Side-chain changes in a minibinder for protein-histidine N-methyltransferase

The target was protein-histidine N-methyltransferase from Dikarya.

Target sequence: MLFSFAFSGDDFSDSESACGPVATPPQAPPNKQPQLVALPPKAHRLEDLLLSLANVRLSFDNHHTPGGNLVYRRQLFDIKHQVMTEEGEDANEVHSILIGNSSDEVDVRKNVYEGGFKLWECSYDLVDRLHTLHESGEIQAFRSVLELGCGTALPTCHLLLLLFAAPSHSQQSTFVFSDFNLEVLRLVTLPNILVHYASTLAEDVLNGLMDSEIPLGNDEILLTPALLAKFVSALREKNLELHFISGSWGEEFVQLVSPYSPDLIVTSETIYSPESLPLVLSMLVDLLADKQTYLGLVAAKQYYFGVGGSVKEFLDDLSSKKPSSMAVDATSDNLGQLKREILLLYPSK

Starting binder: SEFRRKIDRMLEMLEEIAAKQERNRARIRAIVQYVRDNKEAIIALAARYSGEAQRRAEHAILIYFVHKASKLITLQAARRLTLEINH

In silico complex, binder last:
């Protein structure tokens, strides 16, 4: 049963002239580290990352998830512009990692899109799921959130937005953003966090903090030192800690993350082959299995879970490989689109 | 109906935004006029479904127009409009 809400008279669609689909199909496996030198995991101070963004003008775009939640993403061309402006030996390598590769990858994305479906990123499903957990009060059971392979970090950005917008927040909450590439954390993740924060400020407050002599579009913010200081102040007032970890997954990564004791772990599109699922699962077990209360949320497109078999058979196979103390379920909710799944990992009774 | 009330509320908010904001005023008002002119057709489109499917269709239609408007308005206005439609 197909649902359509396309209307004739779409003459008010005067959005950006380069308004291709914002949800990009998988252009390459999320984890390219087998083709690159392994990178030792490293923690990065928020203050150092913020300093590197001082006085940057961000351009972003608005997106609504399938559940109707508003998220903000720094535009790709703006990332490219900043990389090009920051000359140095790393610029070309960073550009290649952030922008992707050759025409072969473009052809794959085009084929998926030309299937006539609007492709939703799996991160949008996590946004909606975390929103539901927040509205039900269930999110309050968790103190420390880790997002693995965070990229745009929209799920955790949405949680932070909800906390910034709330009238009060009395308990300490920790948020760990992790990605293989430091430049993803600096140029994508943290800018997205900042736009979500800025959206919670009154217009006159934000405009005063930016104090831009040049008019800004509705899709722009200027990261003045005043705005960045206000952001740091807001984190302190809300008892929020942000941590950033770059580098390869493995034992050293787990040891670096363990002091934060994450009890909610979210990840999207980190499962891109039969080999990557056991790796991600092993890491989730290492970080979660000894806790009494936890939740793991793993979102991926269904074809990454082995589309040739039933989801039940896949879940049964996975269940035989995990600790008996950990339960796993899957949910699916994508009629008329490429199928996406969320795996839920939680304590067994 | 609740859907008709939400359409009317969305249009009211967009008119308030257009009154305060010179940038994109004409474009915002074009969205308002399109929805007004086609309001019964929009309601009928959602009514082709029943039960939960109808509720999902109604929400998707509202979000479609909110999304189009969100490109024309401030961060704060877009967030406020989104929250109202999801309430």
């Amino acid at each position: 049963m197909l649902f359509s809400f396309a209307f004739s008279g779409d003459d008010f669609s005067d959005s950006e002239s380069a308004c291709g689909p914002v949800a990009t199909p998988p252009q390459a496996p999320p984890n390219k580290q087998p083709q690159l030198v392994a990178l030792p995991p490293k923690a990065h101070r928020l203050e150092d990352l913020l300093l590197s963004l001082a006085n940057v003008r961000l351009s972003f775009d608005n997106h609504h998830t399938p559940g109707g939640n508003l998220v903000y993403r720094r535009q790709l061309f703006d990332i490219k512009h900043q990389v090009m402006t920051e000359e140095g030996e790393d610029a070309n390598e960073v550009h290649s990692i952030l922008i992707g590769n050759s025409s072969d990858e473009v052809d794959v994305r085009k084929n998926v899109y030309e299937g006539g479906f609007k492709l939703w990123e799996c991160s949008y499903d996590l946004v909606d799921r975390l929103h539901t957990l927040h509205e039900s009060g269930e999110i309050q059971a968790f103190r420390s959130v880790l997002e693995l392979g965070c990229g745009t970090a929209l799920p955790t950005c949405h949680l932070l937005l909800l906390l910034f917008a709330a009238p009060s927040h009395s308990q300490q909450s920790t948020f760990v953003f992790s990605d293989f590439n430091l430049e993803v954390l600096r140029l994508v993740t943290l800018p997205n966090i900042l736009v979500h924060y800025a959206s919670t400020l009154a217009e006159d407050v934000l405009n005063g903090l930016m104090d831009s002599e040049i008019p800004l579009g509705n899709d722009e913010i200027l990261l003045t030192p005043a705005l960045l200081a206000k952001f740091v102040s807001a984190l302190r007032e809300k008892n929020l800690e942000l941590h950033f970890i770059s580098g390869s997954w493995g034992e050293e990564f787990v040891q670096l993350v363990s002091p934060y004791s994450p009890d909610l772990i979210v990840t999207s599109e980190t499962i891109y082959s039969p080999e990557s699922l056991p790796l991600v699962l092993s890491m989730l077990v290492d970080l979660l299995a000894d806790k009494q209360t936890y939740l793991g949320l793993v979102a991926a497109k269904q074809y990454y879970f082995g589309v040739g078999g039933s989801v039940k058979e896949f879940l049964d196979d996975l269940s035989s490989k995990k600790p008996s103390s950990m339960a796993v379920d899957a949910t699916s909710d994508n009629l008329g689109q490429l199928k996406r799944e969320i795996l839920l990992l939680y304590p067994s009774k | 109906s609740e859907f008709r009330r939400k359409i009317d509320r969305m249009l009211e908010m967009l008119e308030e935004i257009a009154a305060k904001q010179e940038r994109n005023r004409a474009r915002i008002r074009a969205i308002v006029q399109y929805v007004r002119d086609n309001k019964e057709a929009i309601i009928a489109l959602a009514a082709r479904y029943s039960g939960e499917a109808q509720r999902r269709a109604e929400h998707a239609i509202l979000i479609y127009f909110v999304h189009k408007a969100s490109k024309l308005i401030t961060l704060q206005a877009a967030r406020r409009l989104t929250l109202e439609i999801n309430h």

Nothing was measured in the lab: all structures and effects on binding are model predictions.

Trial 1 was p.Thr74Ile + p.Asn86Ser. The binder's loop residue Thr74 hydrogen-bonded to target Glu203, and Asn86, in helix 4, to the backbone of target Gly68. The pair was computed to be strongly unfavorable. Ser86 kept its bond, but Ile74 could only lean against Glu203. Leaving that carboxylate without its hydroxyl partner may have been costly, though the changes were not separated.

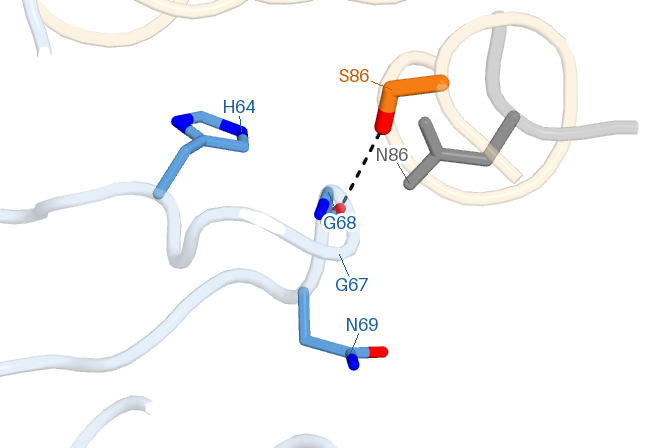
The site of p.Asn86Ser near target Gly68 and Asn69, with the old side chain in gray, the new one in orange and target residues in blue. Here and below, any dashes link polar atoms that lie close in one sampled model; the discussion ignores those that don't recur across predictions.

Trial 2 combined p.Tyr34Arg + p.Ile61Phe + p.Leu72Tyr. Binder Tyr34 grazed target Phe7, Ile61 packed against it, and Leu72 made a backbone hydrogen bond to target Asn218. The set was computed to be unfavorable. Arg34 formed a salt bridge with target Asp11 and Phe61 added target Phe3, but binder Lys71 lost its bonds to target Asp61 and Asn62, which perhaps mattered more.

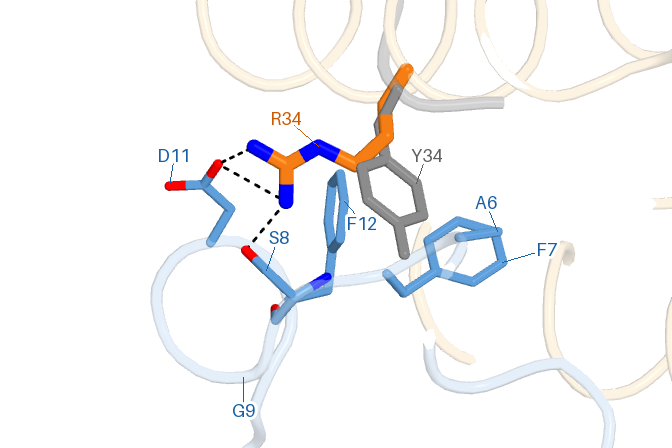
Binder p.Tyr34Arg with target Ala6, Phe7, Asp11 and Phe12.

Trial 3 was p.Ser70Ala, in helix 3, where the serine's backbone hydrogen-bonded to target Asn62. This was computed to be unfavorable. Ala70 kept that bond, yet binder His67 lost its bond to target His64, and Lys71 its bond to the Asn62 backbone. The small hydroxyl may have helped hold this stretch against the target strand.

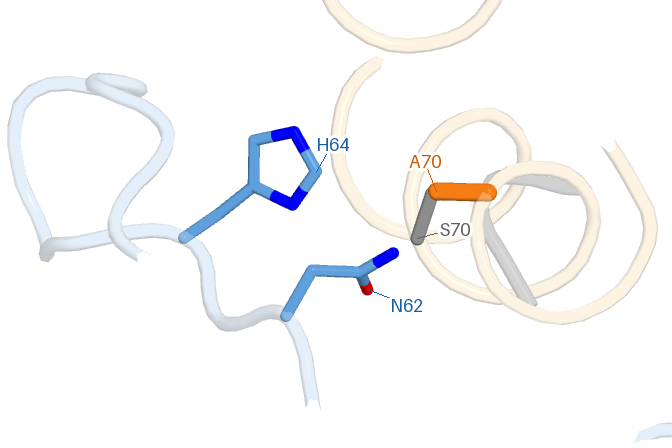
Binder p.Ser70Ala beside target Asn62 and His64.

Trial 4 brought p.Arg23Met + p.Arg27Tyr + p.Gln76Lys. Binder Arg23 brushed the target loop around Asn218, Arg27 had no lasting contact, and Gln76 hydrogen-bonded to the backbones of target Ala198 and Leu201. The computed effect was strongly unfavorable. Met23 and Tyr27 contributed little contact, while Lys76 bonded to the backbone of target Thr200 instead. Losing the glutamine amide's fit at this helix end was a plausible cause.

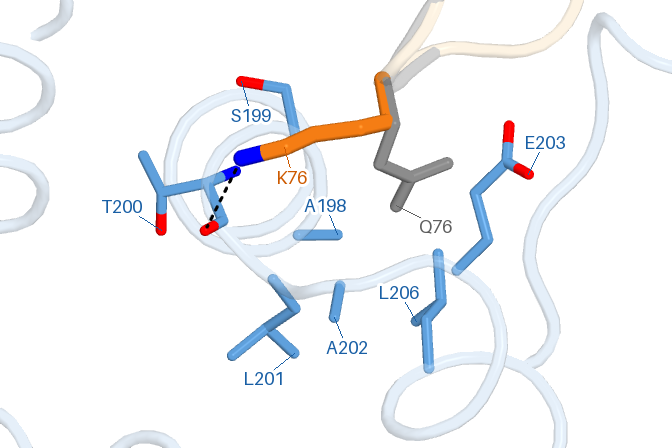
Binder p.Gln76Lys with target residues Ala198 through Glu203.

Trial 5 made the single change p.Thr74Arg, removing the threonine that bonded to and packed on target Glu203. It was computed to be strongly unfavorable. Arg74 did form a salt bridge with Glu203 and reached target Asn218, but binder Gln76 came off target Ala202. A long, flexible side chain probably suited this turn poorly despite its complementary charge.

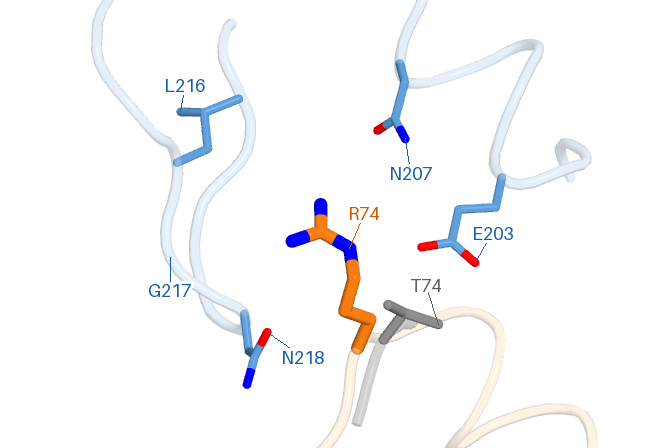
Binder p.Thr74Arg near target Glu203 and Asn218.

Trial 6 was p.Gln21Ile + p.Leu75Met + p.Thr82Leu. Binder Gln21 skimmed target Asn218. In helix 4, Leu75 sat among target Phe60, Tyr72, Ala198 and Ser199, and Thr82 hydrogen-bonded to target His64. Together the changes were computed to be unfavorable. Met75 additionally reached target Val195, but Leu82 could not bond to His64, the binder shifted, and its Lys71 lost the salt bridge to target Asp61. The added hydrophobic contact apparently did not compensate.

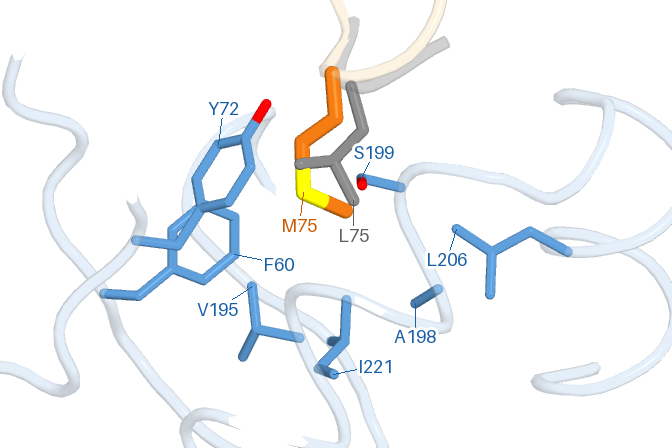
Binder p.Leu75Met among target Phe60, Tyr72, Val195, Ala198 and Ser199.

Trial 7 paired p.Arg27Val + p.Phe65Trp. Binder Arg27 made no stable contact, whereas Phe65, in helix 3, packed against target Phe7. The result was computed to be unfavorable. Val27 stayed clear of the target and Trp65 only grazed target Leu2, suggesting that the larger ring could not reproduce the aromatic packing.

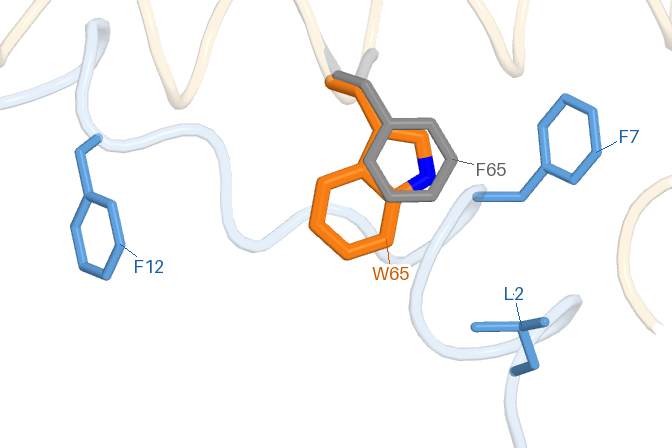
Binder p.Phe65Trp with target Leu2, Phe7 and Phe12.

Trial 8 was p.Tyr49Trp + p.Arg79Gln. The binder's Tyr49 had no regular partner, and Arg79 rested on target Ser199. This was computed to be roughly neutral and was not kept. Trp49 packed on target Met1 and Phe3, and Gln79 hydrogen-bonded to target Tyr72 and the Leu70 backbone. Why these additions brought no gain was unclear.

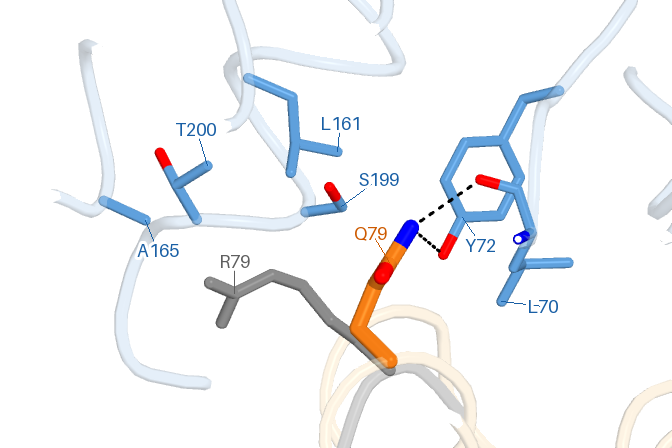
Binder p.Arg79Gln near target Leu70, Tyr72 and Ser199.

Trial 9 was p.His67Asp, replacing a helix 3 histidine that hydrogen-bonded to target His64. The change was computed to be favorable and gave the best design so far. Asp67 packed on His64 and bonded to both its side chain and its backbone. A compact carboxylate probably served well as an acceptor for both the ring and the backbone NH.

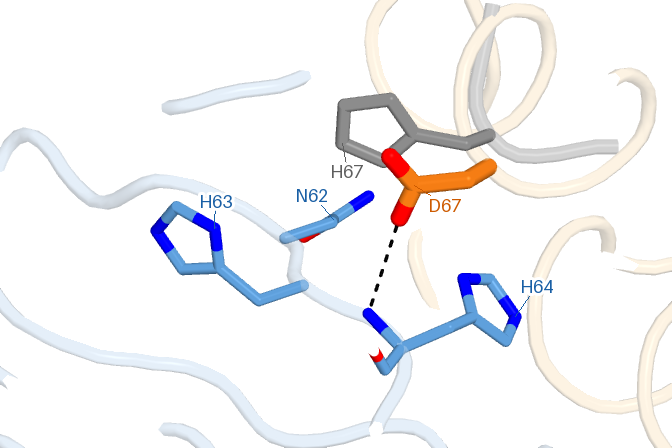
Binder p.His67Asp beside target Asn62, His63 and His64.

Trial 10 added p.Arg27Ser + p.Leu75Met + p.Thr82Met to the Asp67 design. Binder Arg27 lightly touched target Phe12, Leu75 occupied the pocket by target Phe60 and Tyr72, and Thr82 bonded to target His64. The set was computed to be strongly unfavorable. The binder moved, Met75 lost a backbone bond to Tyr72, and Met82 packed on His64 without bonding. As in trial 6, positions 75 and 82 changed together, so either could have disturbed helix 4.

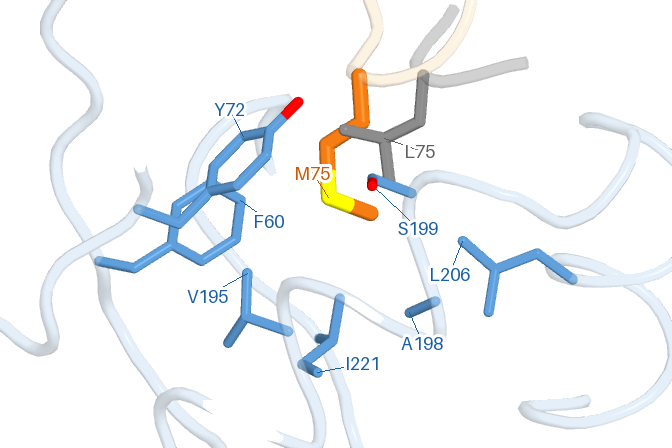
Binder p.Leu75Met with target Phe60, Tyr72, Ala198 and Ser199.

Trial 11 tried p.Arg27Leu + p.Tyr34Met + p.Ser70His. In the best design so far, Arg27 grazed target Phe12, Tyr34 bonded to the backbone of target Ala6, and Ser70 bonded through its backbone to target Asn62. These were computed to be strongly unfavorable. Met34 packed on target Leu2 and His70 merely rested on Asn62. The binder shifted, and its Asp67 and Lys71 lost their bonds to the strand's backbone, possibly because histidine crowded it.

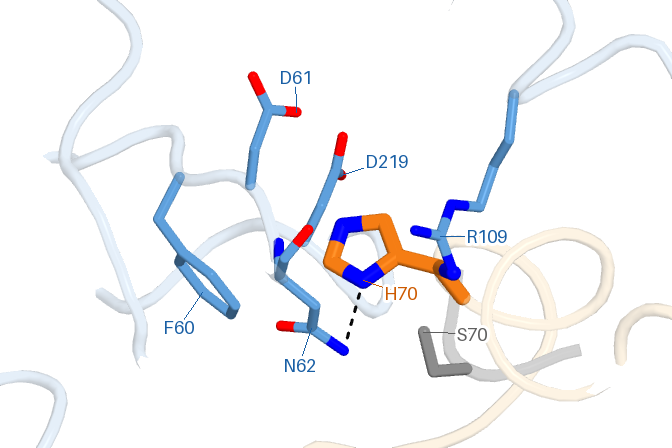
Binder p.Ser70His near target Asp61 and Asn62, with the old binder superimposed on the new pose.

Trial 12 was p.Lys68Tyr + p.Ala78Tyr. Binder Lys68 was in slight contact with target Asp14, and Ala78 with target Leu70 and Tyr72. The pair was computed to be strongly unfavorable. The binder could not be placed reliably, so its new contacts were unknown. A large ring in place of alanine may simply have lacked room.

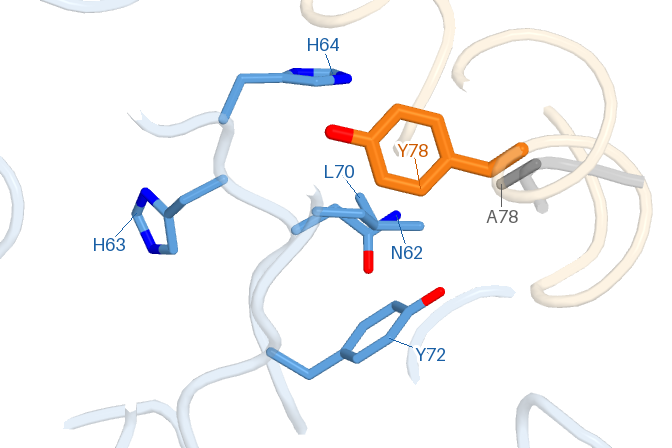
Binder p.Ala78Tyr with target His64, Leu70 and Tyr72.

Trial 13 combined p.Leu45Gln + p.Ile73Met + p.Thr74Asn. Binder Leu45, in helix 2, packed on target Leu2 and Phe5, Ile73 brushed target Asn218, and Thr74 bonded to target Glu203. Computed to be favorable, all three joined Asp67 in the best design so far. Gln45 lay against target Phe3, Met73 remained peripheral, and binder His59 and Val66 gained contacts with target Gly67 and His64, respectively. Asn74 kept the Glu203 bond, consistent with a preference for a short, neutral donor, although no single change could be credited.

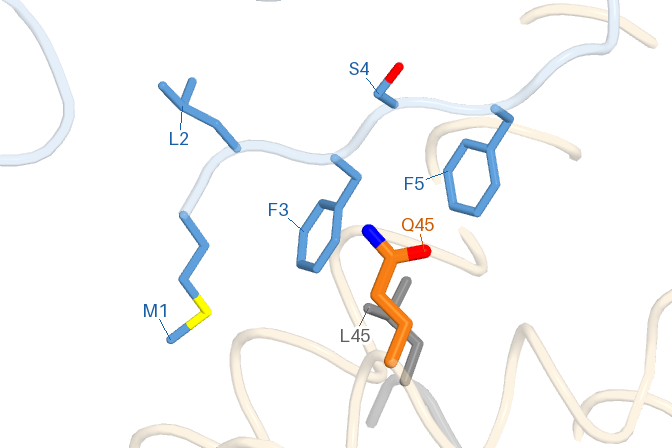
Binder p.Leu45Gln beside target residues Met1 through Phe5.

Trial 14 was p.Lys68Arg, at a helix 3 lysine that now just reached target Tyr113. It was computed to make little difference and was set aside. Arg68 packed on target Phe7, while binder His59 lost its bond to the backbone of target Gly67, so gain and loss may have cancelled.

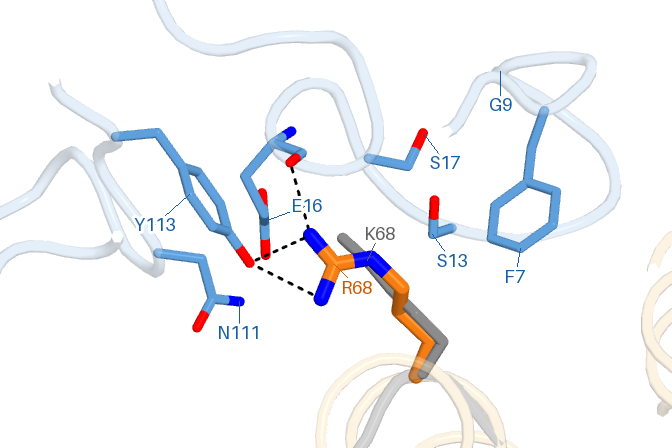
Binder p.Lys68Arg with target Phe7 and Tyr113.

Trial 15 tested p.Arg23Met alone, where the arginine skimmed target Gly217 and Asn218. The computed effect was about neutral, and the change was dropped. Met23 also made only glancing contact with Asn218. This suggested that trial 4 had suffered from its other changes, though the background differed.

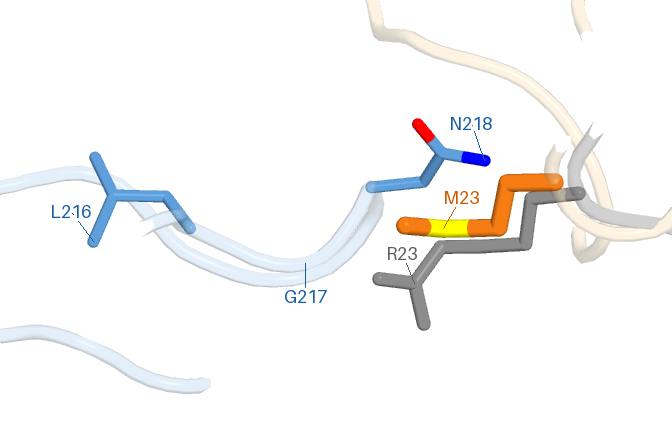
Binder p.Arg23Met near target Leu216, Gly217 and Asn218.

Trial 16 was p.Lys68Arg + p.Asn86Leu. Binder Lys68 lay at the edge of target Tyr113, and Asn86 bonded to the backbone of target Gly68. The pair was computed to be favorable and was kept. Arg68 hydrogen-bonded to Tyr113, Leu86 packed on Gly68, and binder His87 gained a bond to target Asn69. Since Arg68 alone had been neutral, the gain probably came from leucine covering the exposed glycine, by itself or in concert with the arginine.

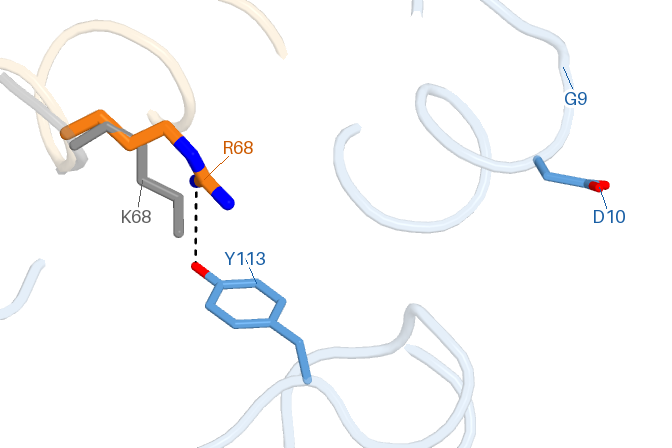
Binder p.Lys68Arg with target Gly9, Asp10 and Tyr113.

The best design overall carried p.Leu45Gln + p.His67Asp + p.Lys68Arg + p.Ile73Met + p.Thr74Asn + p.Asn86Leu. It was computed to be far more favorable than the start, with a confidently predicted interface.

Final binder: SEFRRKIDRMLEMLEEIAAKQERNRARIRAIVQYVRDNKEAIIAQAARYSGEAQRRAEHAILIYFVDRASKLMNLQAARRLTLEILH

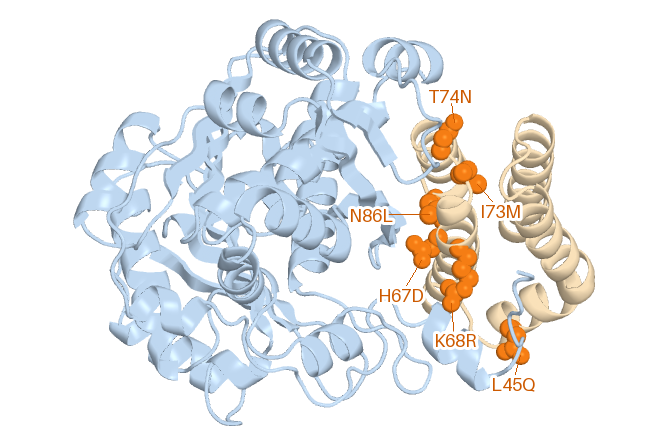
The final complex, with the target in pale blue, the binder in pale orange and side chains differing from the start as orange spheres.

The predictions favored a binder that made close polar contacts along the target strand from Asp61 to His64, using Asp67, Ser70, Lys71 and Thr82. Beside target Glu203 they favored a short, neutral hydrogen-bond donor at binder position 74, with Gln76 bonding to the nearby target backbone. Nonpolar packing came from binder Leu75 against target Phe60 and Tyr72, Phe65 against the target's N-terminal phenylalanines, and Leu86 over target Gly68, while Arg68 supplied a long donor for target Tyr113.

The clearest changes to avoid, each computed to be unfavorable alone, were arginine at binder position 74 and alanine at 70. Larger side chains at 65, 70, 78 and 82, methionine at 75 and lysine at 76 were also suspect, but appeared only in combinations. New salt bridges and extra contacts with the target's N-terminus did not by themselves guarantee better predicted binding.